Q: A tyrosine on one of the target's strands meets this minibinder with both its ring and its backbone. The target is a YopX protein domain-containing protein from Bacteroidota.

Target sequence: MIFKYFDKVKTNIDNYSHIIENYQLNEKVYSEERGFIEGEIMFIDDSRLDFAEVKDIEINQKIKYHYHYMDTDNNMIFRYDNAKHHKDIKSFPHHKHFLNTIDESSEPEITIVLNEIENIVLKK

Starting binder: QLFGKLLSPAAFFRYAVRLYQELEEDDEEVTDALFSALANGQDAEGQRKGIERLAKAIAKAEARQQQ

In silico complex, binder last:
Amino acid sequence: MIFKYFDKVKTNIDNYSHIIENYQLNEKVYSEERGFIEGEIMFIDDSRLDFAEVKDIEINQKIKYHYHYMDTDNNMIFRYDNAKHHKDIKSFPHHKHFLNTIDESSEPEITIVLNEIENIVLKK
Amino acid sequence: QLFGKLLSPAAFFRYAVRLYQELEEDDEEVTDALFSALANGQDAEGQRKGIERLAKAIAKAEARQQQ
């Protein structure tokens, strides 16, 4: 079951191959329903997405995750995570970071993140 | 070799996550340690090093949060 989730992540990344220069994934299975996946995706404009997910399929949740999108100089463009620091937003613990702001978000699928990046990369 | 250094994969996952979840507030060093522990927890050495780093990061984070 967790293997199918990891395969889904790979397929979703491959659907964005038109903006991707290369990527690496590291997948670790801990049970049929629990695992860890991390990755680094390099885009054709030299920007980069680093992500990690601690996933539990039984409860259908990412116990801990981050998606960190950066420019070629490693300056953050945006970040999604579920850090327990922003208890005053409605979507706590899920939130999205822009430059100097923090905004509400739902728990993202990687396709949501990749679509935002596509808009940035192709509008340059 | 003495007992219990290698946890089953399921037990290691639960233990690492439980340690992480005991913190009141997230800490970036602790989060990095959790990810590293789960990235490398497939053998006894990786488990030991991962838990050691995670426990150390948690202790530092707890000291900061109590001040």
């Amino acid at each position: 079951m967790i293997f199918k989730y990891f395969d889904k992540v790979k397929t979703n990344i491959d659907n964005y191959s038109h903006i991707i220069e290369n990527y690496q994934l590291n997948e670790k299975v801990y049970s049929e329903e629990r695992g860890f996946i991390e990755g680094e995706i390099m885009f054709i404009d030299d920007s980069r997405l680093d992500f990690a997910e601690v996933k539990d399929i039984e409860i259908n949740q990412k116990i801990k995750y981050h998606y960190h999108y950066m420019d070629t100089d490693n300056n953050m463009i945006f970040r999604y995570d579920n850090a327990k620091h922003h208890k005053d937003i409605k979507s706590f613990p899920h939130h999205k970071h822009f430059l100097n702001t923090i905004d509400e978000s739902s728990e993202p699928e990687i396709t949501i993140v990749l679509n935002e990046i596509e808009n940035i990369v192709l509008k340059k | 070799q003495l007992f219990g250094k290698l946890l089953s994969p399921a037990a290691f996952f639960r233990y690492a996550v439980r340690l992480y979840q005991e913190l009141e507030e997230d800490d970036e060093e602790v989060t990095d340690a959790l990810f590293s522990a789960l990235a490398n927890g497939q053998d006894a050495e990786g488990q030991r090093k991962g838990i050691e780093r995670l426990a150390k990061a948690i202790a530092k984070a707890e000291a900061r949060q109590q001040q």

What surrounds that tyrosine?

A: It is target Tyr30, on a sheet that also presents Phe36, Val54 and Lys64 to the binder's first two helices. The binder loop between those helices reaches target Lys84 and His85. All structures and binding effects here are computed predictions, with no experimental measurements behind them.

Q: Call the best design so far the parent. What do the binder replacements p.Phe13Tyr and p.Leu34Met do?

A: This mutant is predicted to weaken binding. In helix 1, binder Phe13 lies against target Tyr30, Arg34, Gly35, Val54 and Ile63. Tyrosine keeps only Arg34 of these, touching target Ile59 and hydrogen-bonding to Asp56 instead, so its hydroxyl may draw the ring away. In helix 2, Met34 loses leucine's contact with target Lys64.

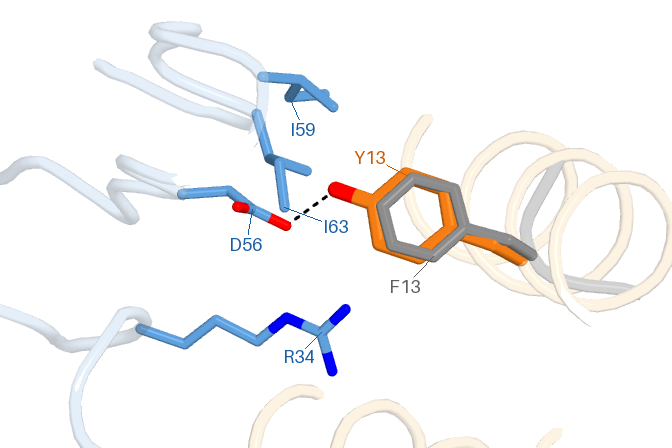
Binder p.Phe13Tyr near target Arg34, Asp56, Ile59 and Ile63, with the parent overlaid on the new pose, the old side chain gray, the new orange and target residues blue. Each close-up shows one of several predicted models, with close polar atoms joined by dashes; only those that persist from model to model count as bonds in the text.

Q: What about p.Phe35Tyr, p.Leu38Met and p.Ala39Arg, all in helix 2?

A: Together they are predicted to strengthen binding, and this mutant becomes the parent. Binder Tyr35 retains most of phenylalanine's packing and adds a hydrogen bond to target His66. Met38 keeps leucine's contacts, while Arg39 trades alanine's contact with target Phe36 for a salt bridge to Glu38. The new polar pairings plausibly help, though neither is isolated.

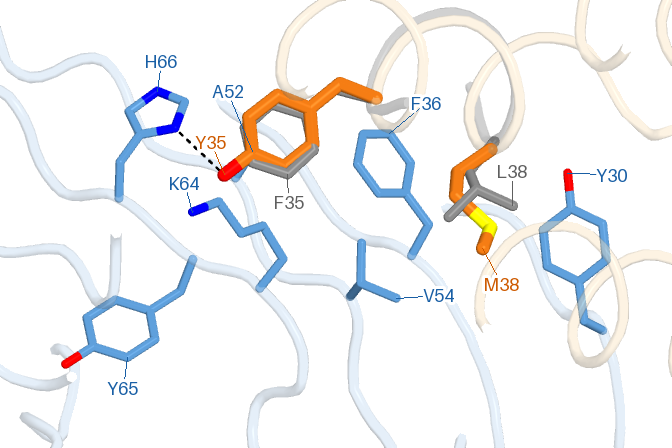
Binder p.Phe35Tyr and p.Leu38Met with target Tyr30, Phe36, Val54 and His66.

Q: How do p.Tyr20Glu, p.Met38Leu and p.Arg39Ala fare?

A: Weaker binding is predicted. In helix 1, Glu20 swaps tyrosine's packing against target Lys64 for a salt bridge, but Ala39 gives up the bridge to target Glu38. Leu38 matches methionine's contacts. Elsewhere, binder Asp26 leaves target His85, and binder Leu34 leaves target Lys64. The new charge pair apparently cannot cover these losses.

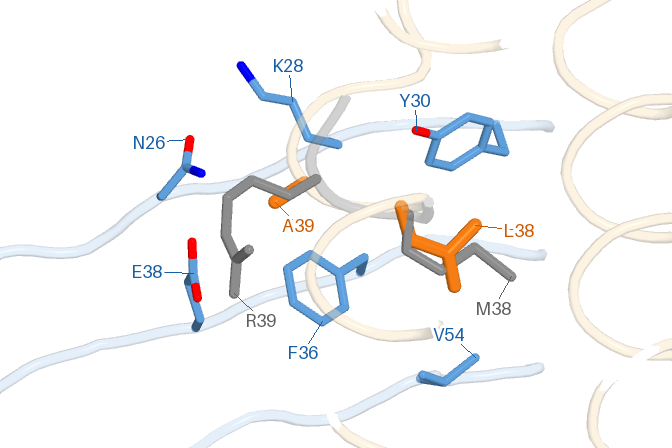
Binder p.Met38Leu and p.Arg39Ala with target Tyr30, Phe36, Glu38 and Val54.

Q: And p.Asp26Tyr with p.Ala37Leu?

A: The pair is predicted to weaken binding. From the binder loop, Asp26 forms salt bridges with target Lys64 and Lys84, plus hydrogen bonds to Lys84 and His85. Uncharged tyrosine merely rests against target Ala83. Binder position 37 only grazes target Tyr30 with either side chain, making the lost aspartate the likelier cause.

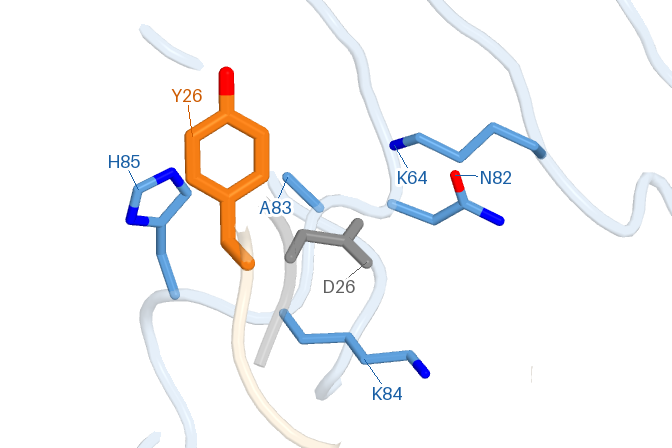
Binder p.Asp26Tyr with target Lys64, Ala83, Lys84 and His85.

Q: What happens with p.Ala10Val, p.Arg39Tyr and p.Gln42Asp?

A: Predicted binding weakens sharply. Binder Val10 keeps the backbone hydrogen bond with target Tyr30 and adds contact with Ser31. Tyr39 reaches target Asn26, Lys28 and Phe36 but forfeits the Glu38 bridge. Binder Asp42 pairs with target Lys28 while losing glutamine's hydrogen bond to Tyr30. Binder Phe13 and Asp26 also shed contacts, so the damage may be spread out.

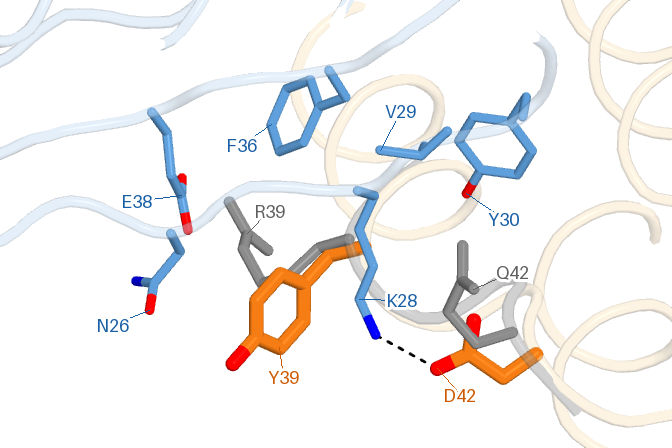
Binder p.Arg39Tyr and p.Gln42Asp with target Asn26, Lys28, Tyr30, Phe36 and Glu38.

Q: How does p.Phe12Leu with p.Ala37Glu compare?

A: It is predicted to weaken binding greatly. Phe12 in helix 1 leans on target Tyr30, whereas the smaller leucine finds no stable partner. Binder Glu37 gains a backbone hydrogen bond to that tyrosine, but Asp26 loses its bridge to target Lys84 and its hydrogen bond to His85. Reduced packing around Tyr30 may matter, as may the added charge.

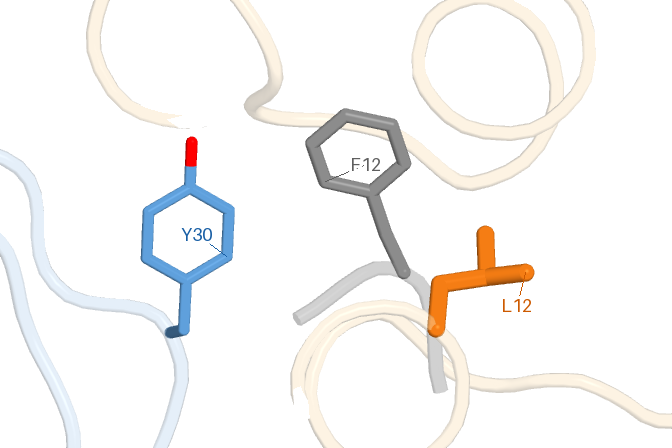
Binder p.Phe12Leu beside target Tyr30.

Q: What of p.Asp27Ser, p.Leu34Ile and p.Arg39Glu?

A: These are predicted to weaken binding severely, and the mutant cannot be placed reliably on the target. In the parent, Asp27 skims target His85, Leu34 touches target Lys64, and Arg39 pairs with target Glu38. Reversing that last charge could create repulsion, but there are no dependable new contacts to confirm it.

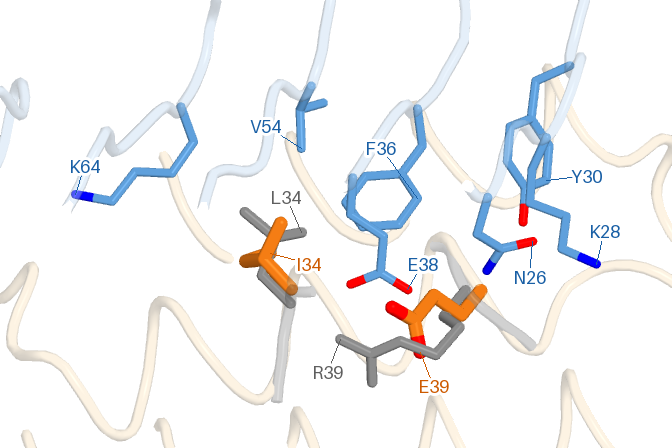
Binder p.Arg39Glu and p.Leu34Ile, overlaid on the parent's pose, with target Phe36, Glu38, Val54 and Lys64.

Q: And p.Gln21Glu with p.Met38Leu?

A: Predicted binding is essentially unchanged, so the parent stays. Binder position 21 in helix 1 only brushes target Ile63 and Lys84, charged or not. Leu38, like methionine, nestles against target Tyr30, Phe36 and Val54 and keeps the backbone hydrogen bond to Tyr30. That patch seems to accept either hydrophobic chain.

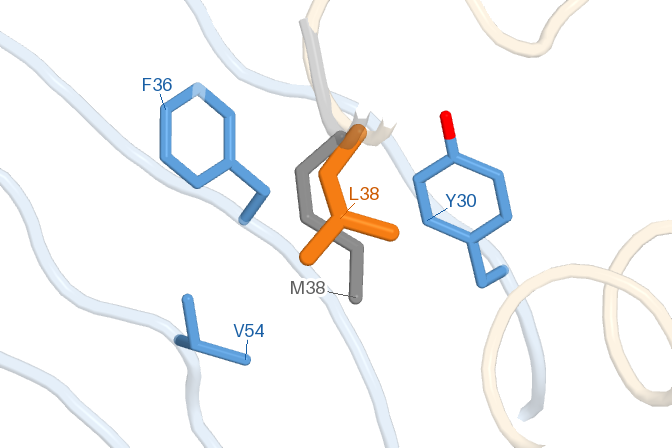
Binder p.Met38Leu with target Tyr30, Phe36 and Val54.

Q: What do p.Tyr35Gln and p.Gln42Tyr do?

A: They are predicted to weaken binding markedly, and the binder adopts a different pose. Its Tyr35 sits among target Phe36, Ala52, Val54, Lys64 and His66, whereas glutamine ends up by Lys28, Val29 and Tyr30. Binder Tyr42 holds no lasting contact, losing those with target Lys28 and Tyr30. The ring at 35 may be what seats helix 2.

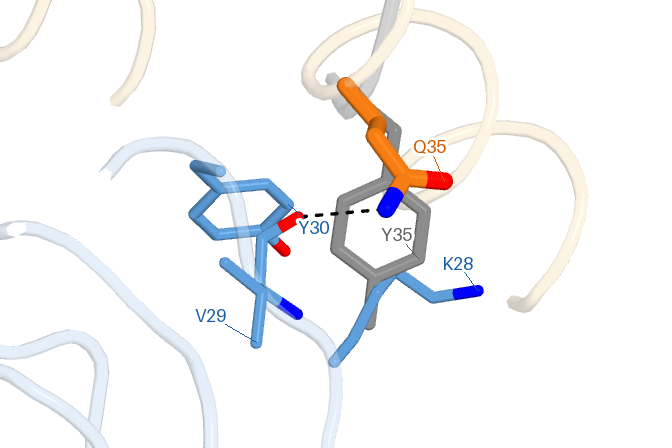
Binder p.Tyr35Gln, with the parent overlaid on the new pose, near target Lys28, Val29 and Tyr30.

Q: How about p.Phe13Leu, p.Leu34Asn and p.Arg39Phe?

A: Much weaker binding is predicted, with no trustworthy pose. The mutant removes the ring that meets target Tyr30 and Ile63, puts a polar group where leucine meets target Lys64, and drops the charge facing target Glu38. Any of these could contribute.

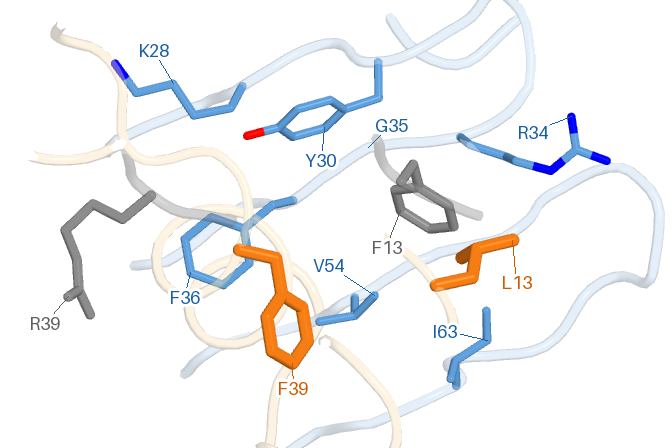
Binder p.Phe13Leu and p.Arg39Phe, overlaid on the parent's pose, with target Tyr30, Arg34, Phe36 and Ile63.

Q: What about p.Phe12Met with p.Met38Leu?

A: This leaves predicted binding about level, and neither replacement is kept. Binder Met12 still lies against target Tyr30, and Leu38 preserves its position's contacts. Binder Gln42 switches from hydrogen bonding to packing with that tyrosine, while Asp26 loses its bridge to target Lys84. Position 12 may need reach more than aromaticity, which flexible methionine can supply.

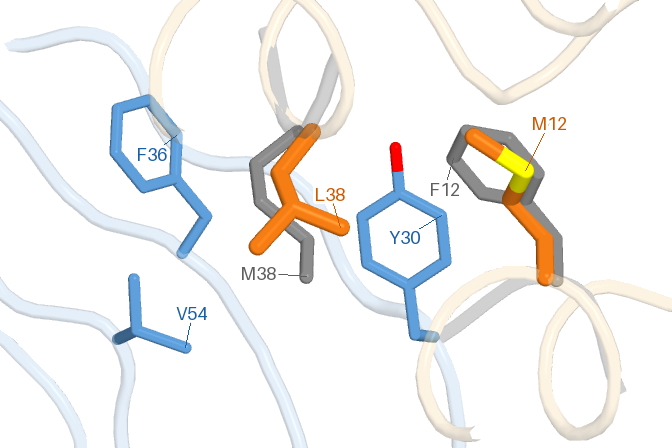
Binder p.Met38Leu and p.Phe12Met with target Tyr30, Phe36 and Val54.

Q: And p.Leu34Phe with p.Gln42Leu?

A: This mutant is predicted to strengthen binding and takes over as parent. Binder Phe34 keeps the contact with target Lys64 and extends to Val54. In the loop after helix 2, Leu42 stays against target Lys28 and exchanges glutamine's hydrogen bond to Tyr30 for packing. Binder Tyr35 also gains a hydrogen bond to the target His66 backbone. Broader nonpolar coverage is a plausible reason, though the two contributions cannot be separated.

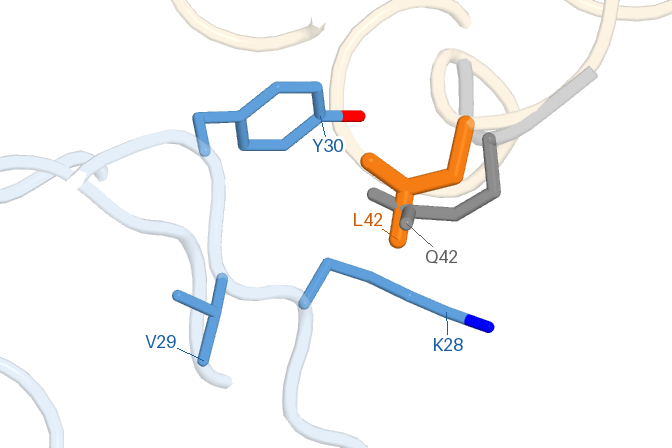
Binder p.Gln42Leu with target Lys28, Val29 and Tyr30.

Q: What follows from p.Glu22Ala, p.Asp26Glu and p.Ala61Asn?

A: They are predicted to weaken binding drastically, leaving the pose unresolved. Binder Glu22 in helix 1 and Ala61 in helix 3 have no persistent target contacts, while Asp26 engages target Lys64 and the Ala83 to His85 loop. A longer acid might fit differently, or the other replacements might disturb the binder's fold. The contacts do not settle it.

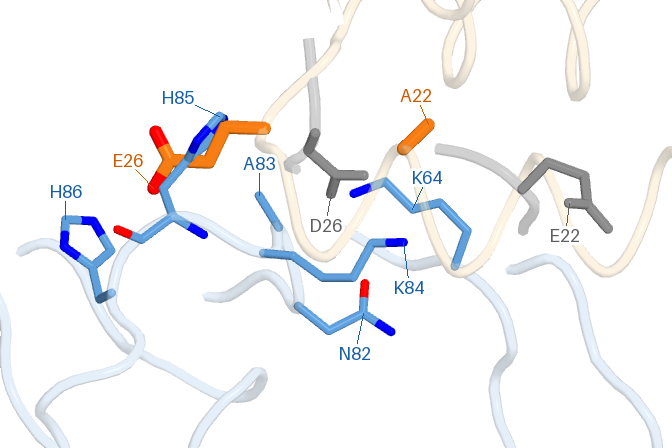
Binder p.Asp26Glu and p.Glu22Ala, overlaid on the parent's pose, with target Lys64, Ala83, Lys84 and His85.

Q: How do p.Tyr35Met, p.Met38Leu and p.Leu42Gln fare?

A: The combination is predicted to weaken binding. Binder Met35 still touches target Phe36, Ala52, Val54 and Lys64, but loses the packing with His66 and the hydrogen bonds to Tyr65 and His66. Binder Leu38 changes no contacts, and Gln42 returns to hydrogen bonding with target Tyr30. Both the missing tyrosine and the reversal at 42 could be responsible.

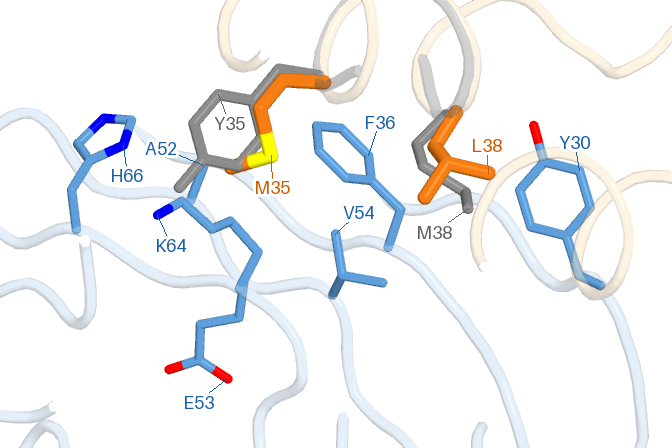
Binder p.Tyr35Met and p.Met38Leu with target Tyr30, Phe36, Ala52, Val54, Lys64 and His66.

Q: What about p.Asp26Glu with p.Asp43Thr?

A: Little change in binding is predicted, and the parent is retained. Binder Glu26 keeps the salt bridge to target Lys64 and most loop contacts, losing only the backbone hydrogen bond to His85. Binder position 43 has no regular target partner either way. Glutamate thus seems tolerable at 26, which points to p.Glu22Ala, p.Ala61Asn or the combination in the earlier mutant.

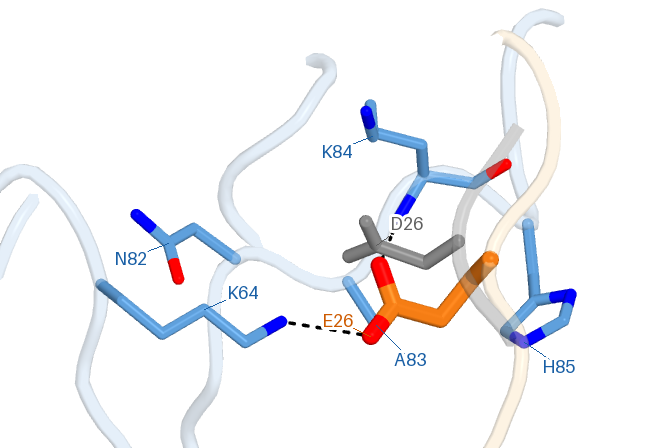
Binder p.Asp26Glu with target Lys64, Ala83, Lys84 and His85.

Q: And p.Phe13Thr with p.Tyr35Ser?

A: Predicted binding weakens steeply, and the pose shifts. Binder Thr13 hydrogen-bonds to target Arg34 and keeps Tyr30 and Val54, but loses Gly35 and Ile63. Binder Ser35 scarcely reaches the surface that tyrosine covers. Binder Ala10 loses its backbone bond with target Tyr30, and binder Asp26 gives up its bridge to target Lys64 and approaches the like-charged Asp81. Small polar chains apparently cannot hold the helices in place as the rings do.

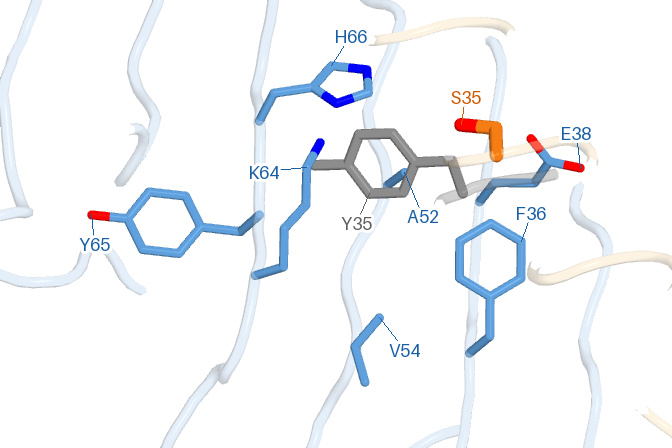
Binder p.Tyr35Ser with target Phe36, Glu38, Ala52, Val54 and His66.

Q: Which design is best overall?

A: The one carrying p.Leu34Phe, p.Phe35Tyr, p.Leu38Met, p.Ala39Arg and p.Gln42Leu. It is predicted to bind more strongly than the start, with a confidently modelled interface.

Final binder: QLFGKLLSPAAFFRYAVRLYQELEEDDEEVTDAFYSAMRNGLDAEGQRKGIERLAKAIAKAEARQQQ

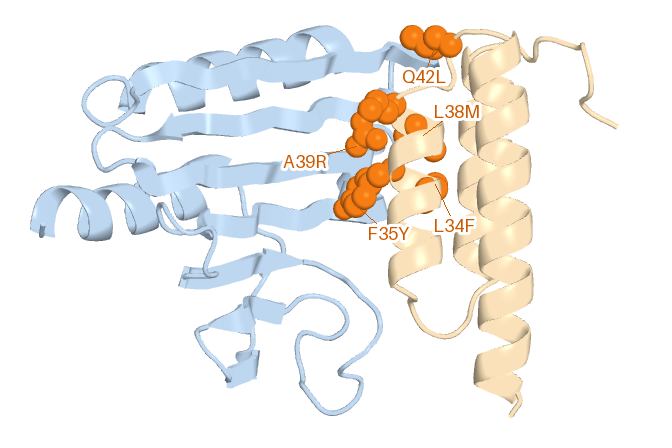
The whole final complex, with the target pale blue, the binder pale orange and side chains that differ from the start as orange spheres.

Q: What does this target want from a binder?

A: The predictions favor aromatic anchors on its sheet: binder Phe13 against target Tyr30, Val54 and Ile63, and binder Tyr35 combining packing with hydrogen bonds to target His66. Around target Tyr30, they favor a backbone hydrogen bond from binder position 10 and nonpolar side chains: phenylalanine or methionine at 12, methionine or leucine at 38, and leucine at 42, the last paired with phenylalanine at 34 over target Val54 and Lys64. They also favor complementary charges, with arginine at 39 for target Glu38 and an acid at 26 for target Lys64 and the nearby loop.

Mutants that shrink the anchors, add a hydroxyl at 13, put leucine at 12 or remove those charges all have weaker predicted binding, and a new salt bridge does not guarantee a gain. Because every mutant combines replacements, these preferences for individual positions remain inferences.